Substitutions in a minibinder against an EfeO-type cupredoxin-like protein

The target is an EfeO-type cupredoxin-like domain-containing protein from a Candidatus Woesearchaeota archaeon, and the sequence used may be a single domain of it. The site is made mostly of loops, with a little strand, and mixes aromatic and aliphatic side chains with polar groups.

Target sequence: MRRFAFVLLLVFLAACARQPAEPRPAENVTGETPVFLNPGYHEIVIKDFKYNPKSLTVYQGDRVKWINQMPFVKSVWIWGVEENFIISPGKSWSHIFTEPGFYKYRDRFAQDMEGNITVLPYEERPDIKAKLEAEQ

Starting minibinder, 63 residues: MKKARVYADGKLIMVLDVTDEGKVEGLENAEAPEDLEEFIEKEKEDAVKYGNIKNIEVEVVEE

A model of the two together, with the target as the first chain:
């Protein structure tokens, strides 16, 4: 259930993205959901009180997986997002980035542990850009 | 509101925000217990199991 709250629907307002009774994001659009062909997969290892890599660039639709190799609870707390995502020792958490942007995040419990994700537009992905150019 | 400083073998590893009722903030989507004492006991178990850490100490500070 909680996973659906994180992925639920592309909403037209940031304040609405986590509303409890809100069923689906993007209800303010034509009801179309973007299709991201062959999305990338990326891993961030939590080790030595750091996110490794600290900075990561991905494309829209890509999945990022945080793997906690520390013996302590860690989290992913994206700036501007009230909810943070807890990762117990030996566990992982993943997220699909559907909106382009620059996402700063930190561990809620550590003193100085930060990372960032840059999400580039899907059409800028080299294979997609080449495909679109061939379809002229 | 209180702060709980958690040390593992002398190294500061966490700073927790704790309510006046003794609940740790920020655990709403975790399988971890929200009560500070229960949370720390779980951390002690995990520290031994995953990290071979022998000593977890907690210092609670009023704000």

All structures and binding outcomes here are computational estimates, and none has been measured.

At the start, the binder's second strand lies against target F49, F72, V73, F109 and Q111, with a backbone-to-backbone hydrogen bond between binder V15 and target F109. The following binder loop meets target N84 and I86, and the first helix covers target P71, V73 and P89. Each round makes one substitution in the working design, meaning the best binder so far, and is judged against it.

1. D46E lengthens an acidic side chain in the binder's first helix, where the aspartate rests against target P89. Predicted affinity falls, and the starting sequence remains the working design. The variant cannot be placed reliably on the target, so its contacts are unknown. The extra methylene may push the carboxylate into a less suitable spot.

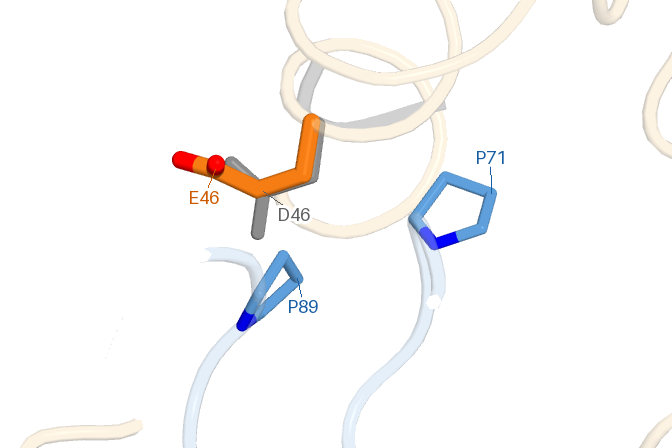
D46E near target P71 and P89, with the old side chain in gray, the new one in orange and target residues in blue. In every panel, a dashed line is a polar contact in that particular model; only those that persist from model to model count as bonds in the text.

2. I56L changes the branching of a third-strand residue that only grazes target F72. The variant underperforms in silico and is set aside. No dependable bound arrangement emerges. So marginal a contact hardly explains the loss, though the β-branched isoleucine may support the binder's strand better than leucine does.

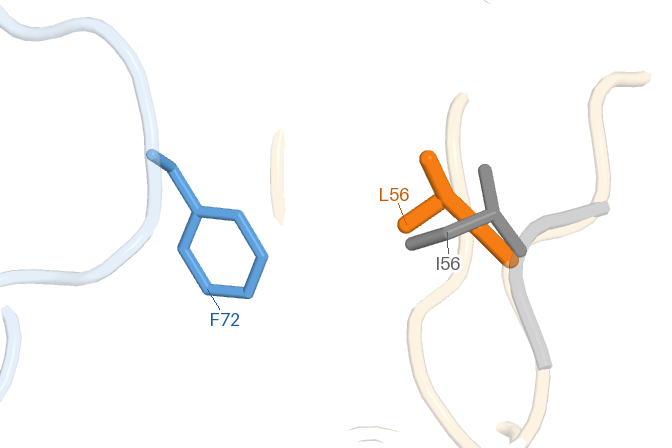
I56L laid onto the working design's pose, beside target F72.

3. N29E puts a longer, negatively charged residue in the binder loop, where the asparagine hydrogen-bonds to the backbone of target N84. Predicted affinity falls sharply, so N29 stays. The variant's position on the target is uncertain. Glutamate lacks the amide's hydrogen-bond donor, and it may also suit the loop's shape less well.

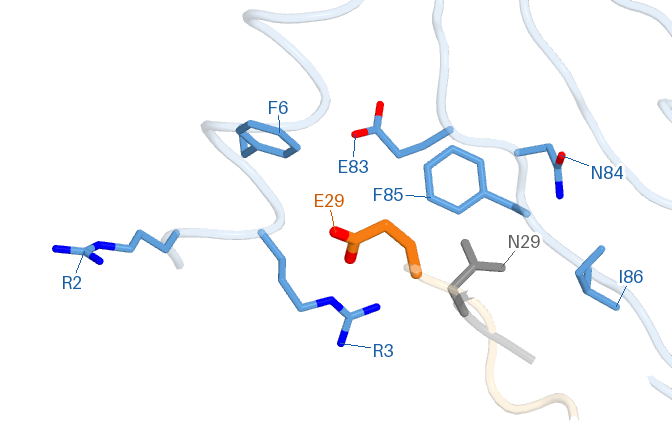
N29E with target E83, N84, F85 and I86, along with R2, R3 and F6.

4. I53V removes one carbon from a binder loop residue that sits against target F72. This substitution underperforms by a wide margin in silico and is dropped. The complex is no longer modelled with confidence. A plausible reading is that isoleucine's full reach is needed to cover this part of the aromatic ring.

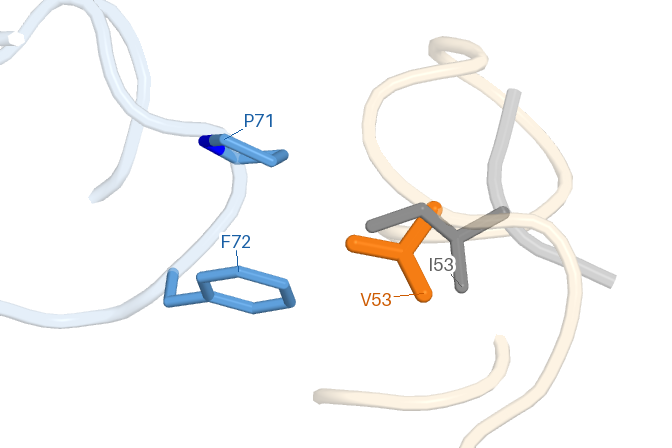
I53V superimposed on the working design's pose, with target P71 and F72.

5. L12M replaces a second-strand leucine, in glancing contact with target Q111, with an unbranched side chain. The result is a fall in predicted affinity, and leucine is retained. There is no trustworthy placement to inspect. Methionine's flexibility could be a cost, but the contacts offer no clear cause.

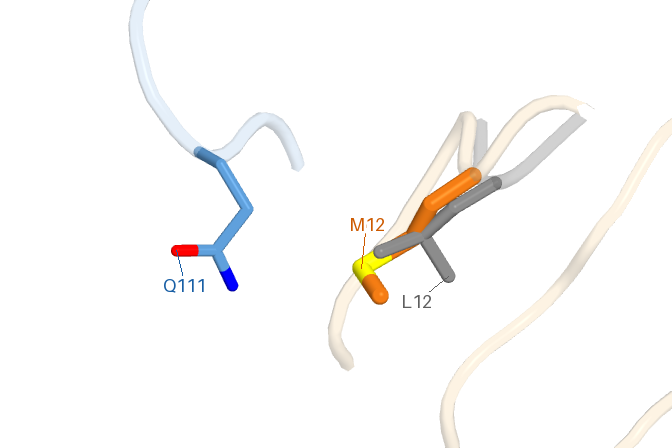
L12M beside target Q111.

6. N29R returns to the loop asparagine that bonds to the backbone of target N84, this time with a long, positive side chain. In silico it underperforms heavily, leaving the working design unchanged. Its binding mode is unresolved. Since both charges fare badly here, asparagine's compact size or backbone preferences probably matter more than the sign of the charge.

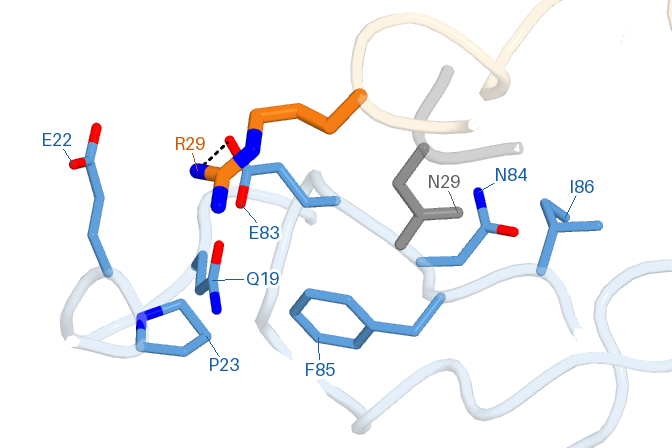
N29R with target E83 through I86, along with Q19, E22 and P23.

7. G26S adds a small polar side chain to a loop glycine whose backbone hydrogen-bonds to target N84. Predicted affinity falls steeply, and glycine is kept. No convincing complex is obtained. Glycine allows backbone angles that are costly for other residues, and the loop may need that freedom to present its backbone to the target.

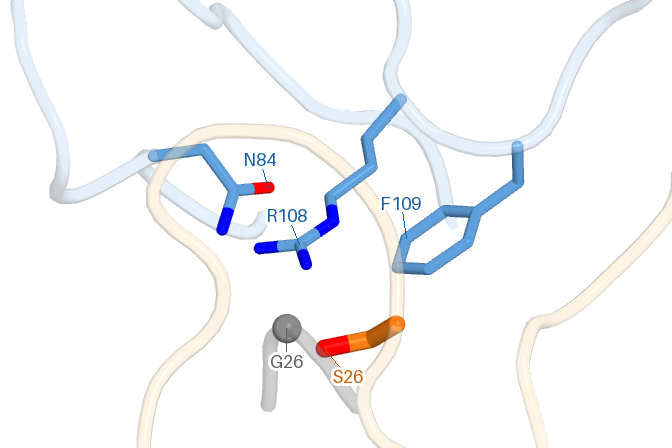
G26S laid onto the working design's pose, near target N84, R108 and F109.

8. Y50N exchanges a first-helix tyrosine, which lies against target P71 and P89, for a small amide. The variant underperforms in silico and is not carried forward. Its contacts cannot be assigned with confidence. Aromatic rings pack well against proline rings, and asparagine probably offers too little surface to do the same.

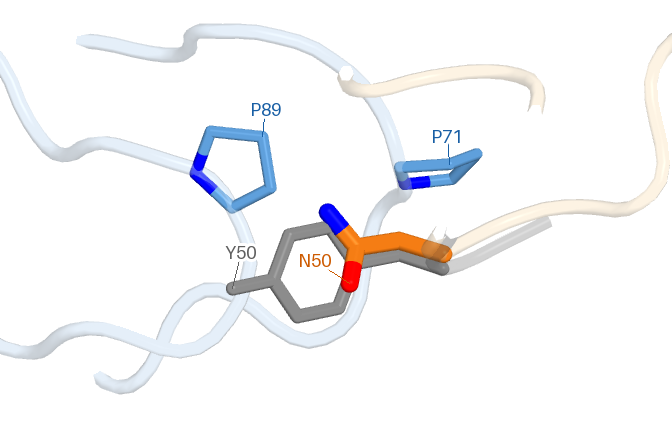
Y50N with target P71 and P89.

9. Y50V tries a small hydrophobic residue in place of the same tyrosine on target P71 and P89. Again predicted affinity falls, and Y50 remains. This variant also lacks a reliable docked position. Together, the two substitutions suggest that the broad ring matters, since neither a small polar nor a small nonpolar side chain replaces it.

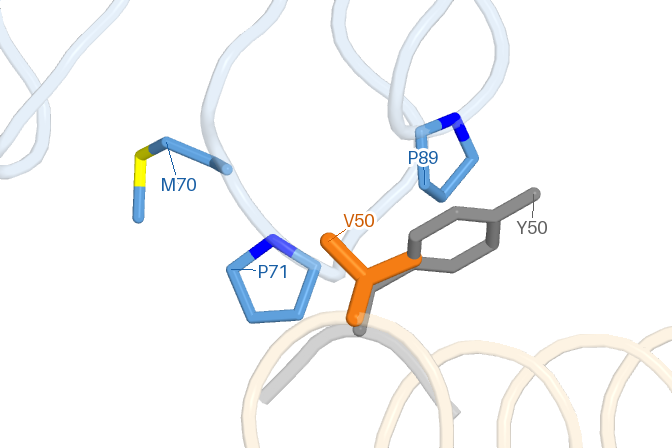
Y50V with target M70, P71 and P89.

10. K11R swaps one long, positive side chain for another in the second strand, where the lysine leans on target F49. Predicted affinity is essentially unchanged, and the working design keeps lysine. Arginine meets the same phenylalanine. Either residue can apparently lay enough of its length along the ring, with no evident advantage from the different head group.

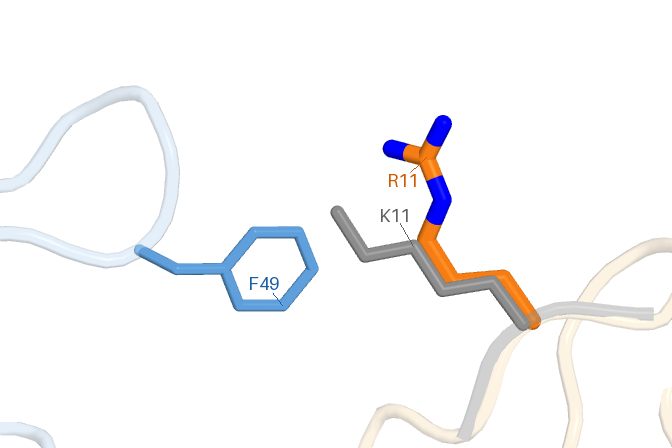
K11R beside target F49.

11. I13V shortens a second-strand side chain that contacts target F49 and F72. Predicted affinity rises, and the variant becomes the working design. Valine still touches both rings, while elsewhere binder E25 gains a salt bridge with target R108. The smaller residue may let the binder settle into a position that allows this charge pair, although that link is an inference.

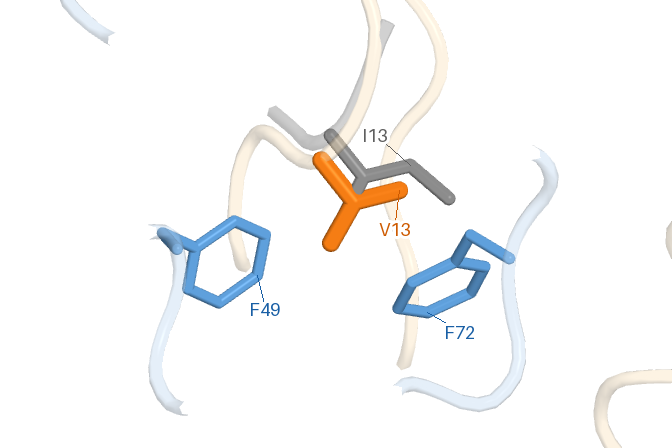
I13V with target F49 and F72.

12. E43Y introduces an aromatic ring into the first helix. In the working design, the glutamate both packs against target V73 and hydrogen-bonds to its backbone. The variant underperforms severely in silico, so E43 stays. No credible bound geometry is found. Tyrosine probably cannot reproduce the carboxylate's hydrogen bond, and its bulk may crowd the interface.

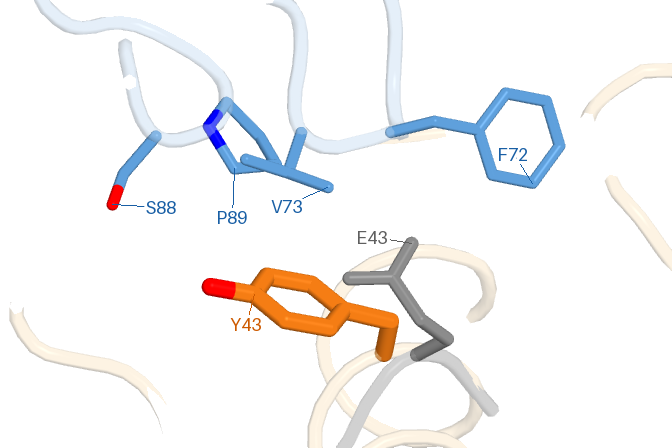
E43Y with target F72, V73, S88 and P89.

13. L27A cuts a loop leucine, now resting on target F109, down to a methyl group. It outperforms the working design in silico and is carried forward with I13V. Alanine keeps the contact with target F109. Binder A32 takes over from A30 against target I86, and binder F39 picks up target V73 and F109. Removing bulk seems to let the loop and helix repack around this hydrophobic patch.

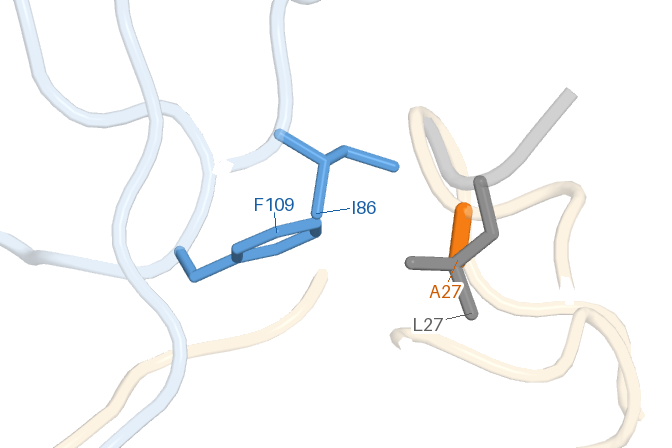
L27A with target I86 and F109.

14. G51V places a branched side chain at a first-helix glycine that just brushes target P71. A large fall in predicted affinity follows, and the substitution is discarded. The variant has no well-defined placement. There may be too little room for valine, either against the target or within the binder's own fold.

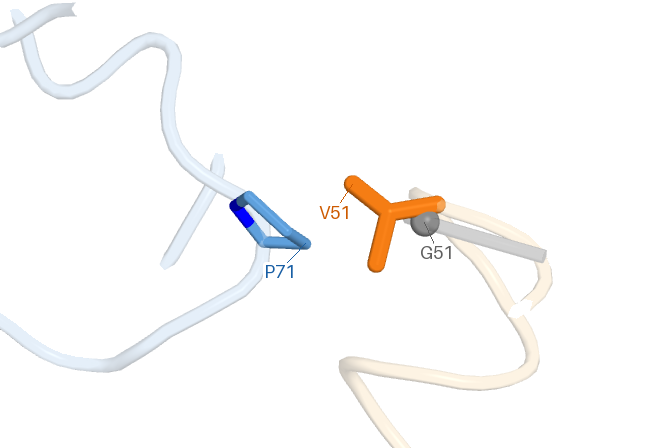
G51V overlaid on the working design's pose, beside target P71.

15. N29R is tried on the updated working design, where the asparagine only skims target I86 and no longer bonds to target N84. Predicted affinity again falls sharply, and N29 is retained. The bound structure is once more uncertain. Loss of that hydrogen bond cannot explain this result, which points tentatively to a role for asparagine in shaping the loop.

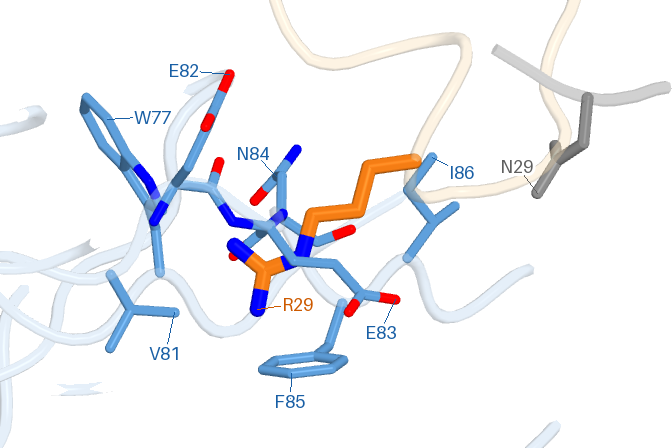
N29R laid onto the working design's pose, with target W77 and V81 through I86.

16. A32Y puts a large aromatic side chain at the loop alanine that touches target I86. Predicted affinity rises, and A32Y joins I13V and L27A in the working design. The tyrosine spans target V73 and I86, while binder A27 loses its contact with target F109. Wider coverage of the two aliphatic side chains likely outweighs that loss.

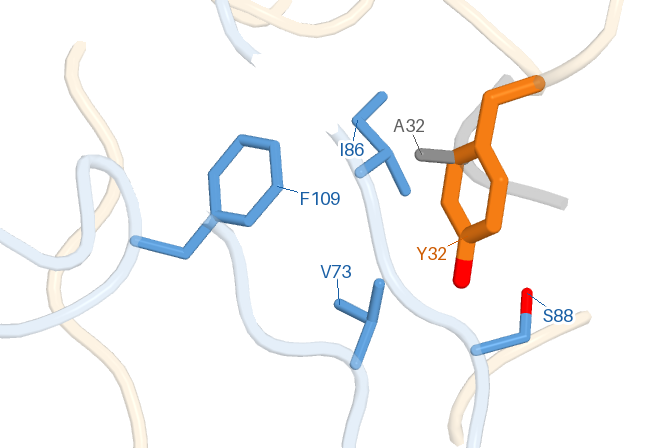
A32Y with target V73, I86, S88 and F109.

17. Y32F removes the hydroxyl from the tyrosine lying across target V73 and I86. The variant underperforms in silico, so tyrosine stays. Phenylalanine holds on to target V73 but loses I86. No hydrogen bond to the target is seen for the hydroxyl, so it may instead help orient the ring over both residues.

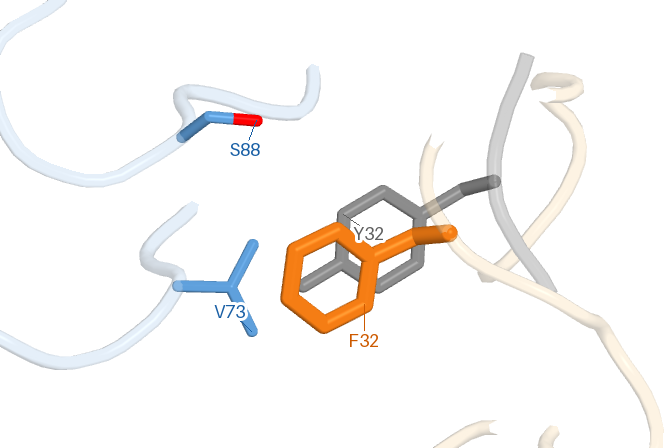
Y32F with target V73 and S88, the earlier binder laid onto the variant's pose.

18. L16K brings a positive charge to a second-strand position where leucine packs against target F109. Predicted affinity falls a long way, and L16 is kept. The modelling yields no reliable complex. Lysine probably gives up hydrophobic packing and may partly bury its charge, with repulsion from nearby target R108 a further possibility.

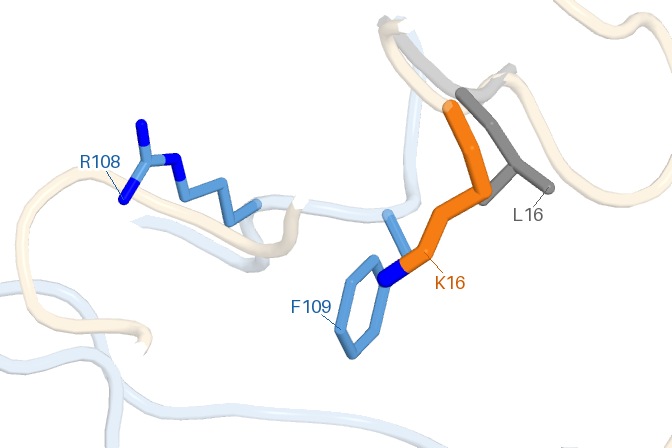
L16K superimposed on the working design's pose, with target R108 and F109.

19. V13Y sets an aromatic ring where the second-strand valine meets target F49 and F72. It underperforms greatly in silico, and valine remains. Tyrosine touches both rings, but binder M14 shifts from target F72 to F109, and binder V24 loses target F109. The extra bulk appears to disturb the surrounding packing, consistent with valine also outperforming the larger isoleucine in silico.

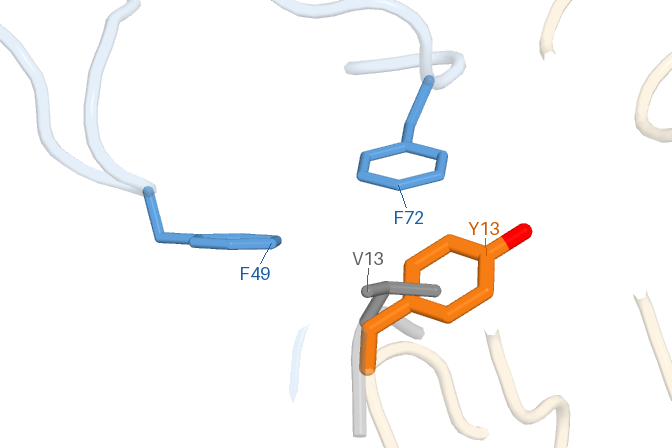
V13Y with target F49 and F72.

The best design overall carries I13V, L27A and A32Y. It far outperforms the starting binder in silico, and its interface is predicted with confidence.

Final sequence: MKKARVYADGKLVMVLDVTDEGKVEGAENAEYPEDLEEFIEKEKEDAVKYGNIKNIEVEVVEE

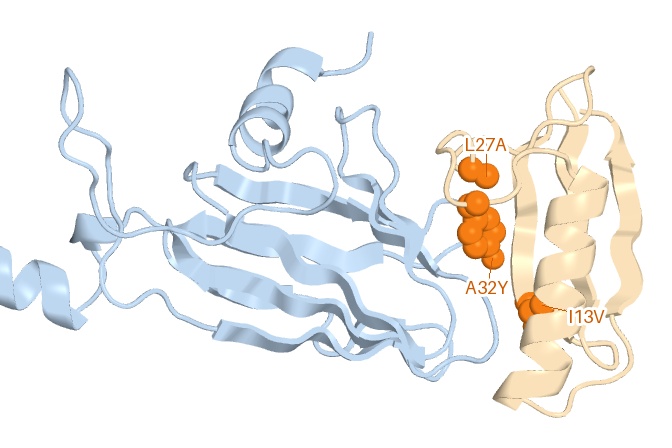
The whole final complex, with the target in pale blue, the binder in pale orange and the side chains that differ from the start as orange spheres.

The predictions favor a binder that covers this target's hydrophobic residues with closely fitted side chains. Target F72 is met by binder A8, V13, M14 and I53, and target F49 by binder K11 and V13. Size preferences are local: binder position 13 does best with valine, position 53 prefers the longer isoleucine, and position 11 accepts lysine or arginine. Target F109 is covered by binder L16, V24 and F39, while position 27 does better as alanine than as leucine. Tyrosine is favored at binder position 32, across target V73 and I86, and at position 50, against target P71 and P89, with the short acidic D46 alongside.

Polar contacts complete the modelled interface. The backbones of binder V15 and G26 bond to target F109 and N84 respectively, binder E43 bonds to the backbone of target V73, and binder E25 pairs with target R108. Of these binder residues, V15 and E25 are untested by substitution. The predictions argue against bulky rings at binder positions 13 and 43, a positive charge at 16, long charged replacements for N29, and added side chains at G26 and G51. Even conservative changes at binder L12 and I56 lower predicted affinity, so a residue with little target contact is not necessarily free to vary.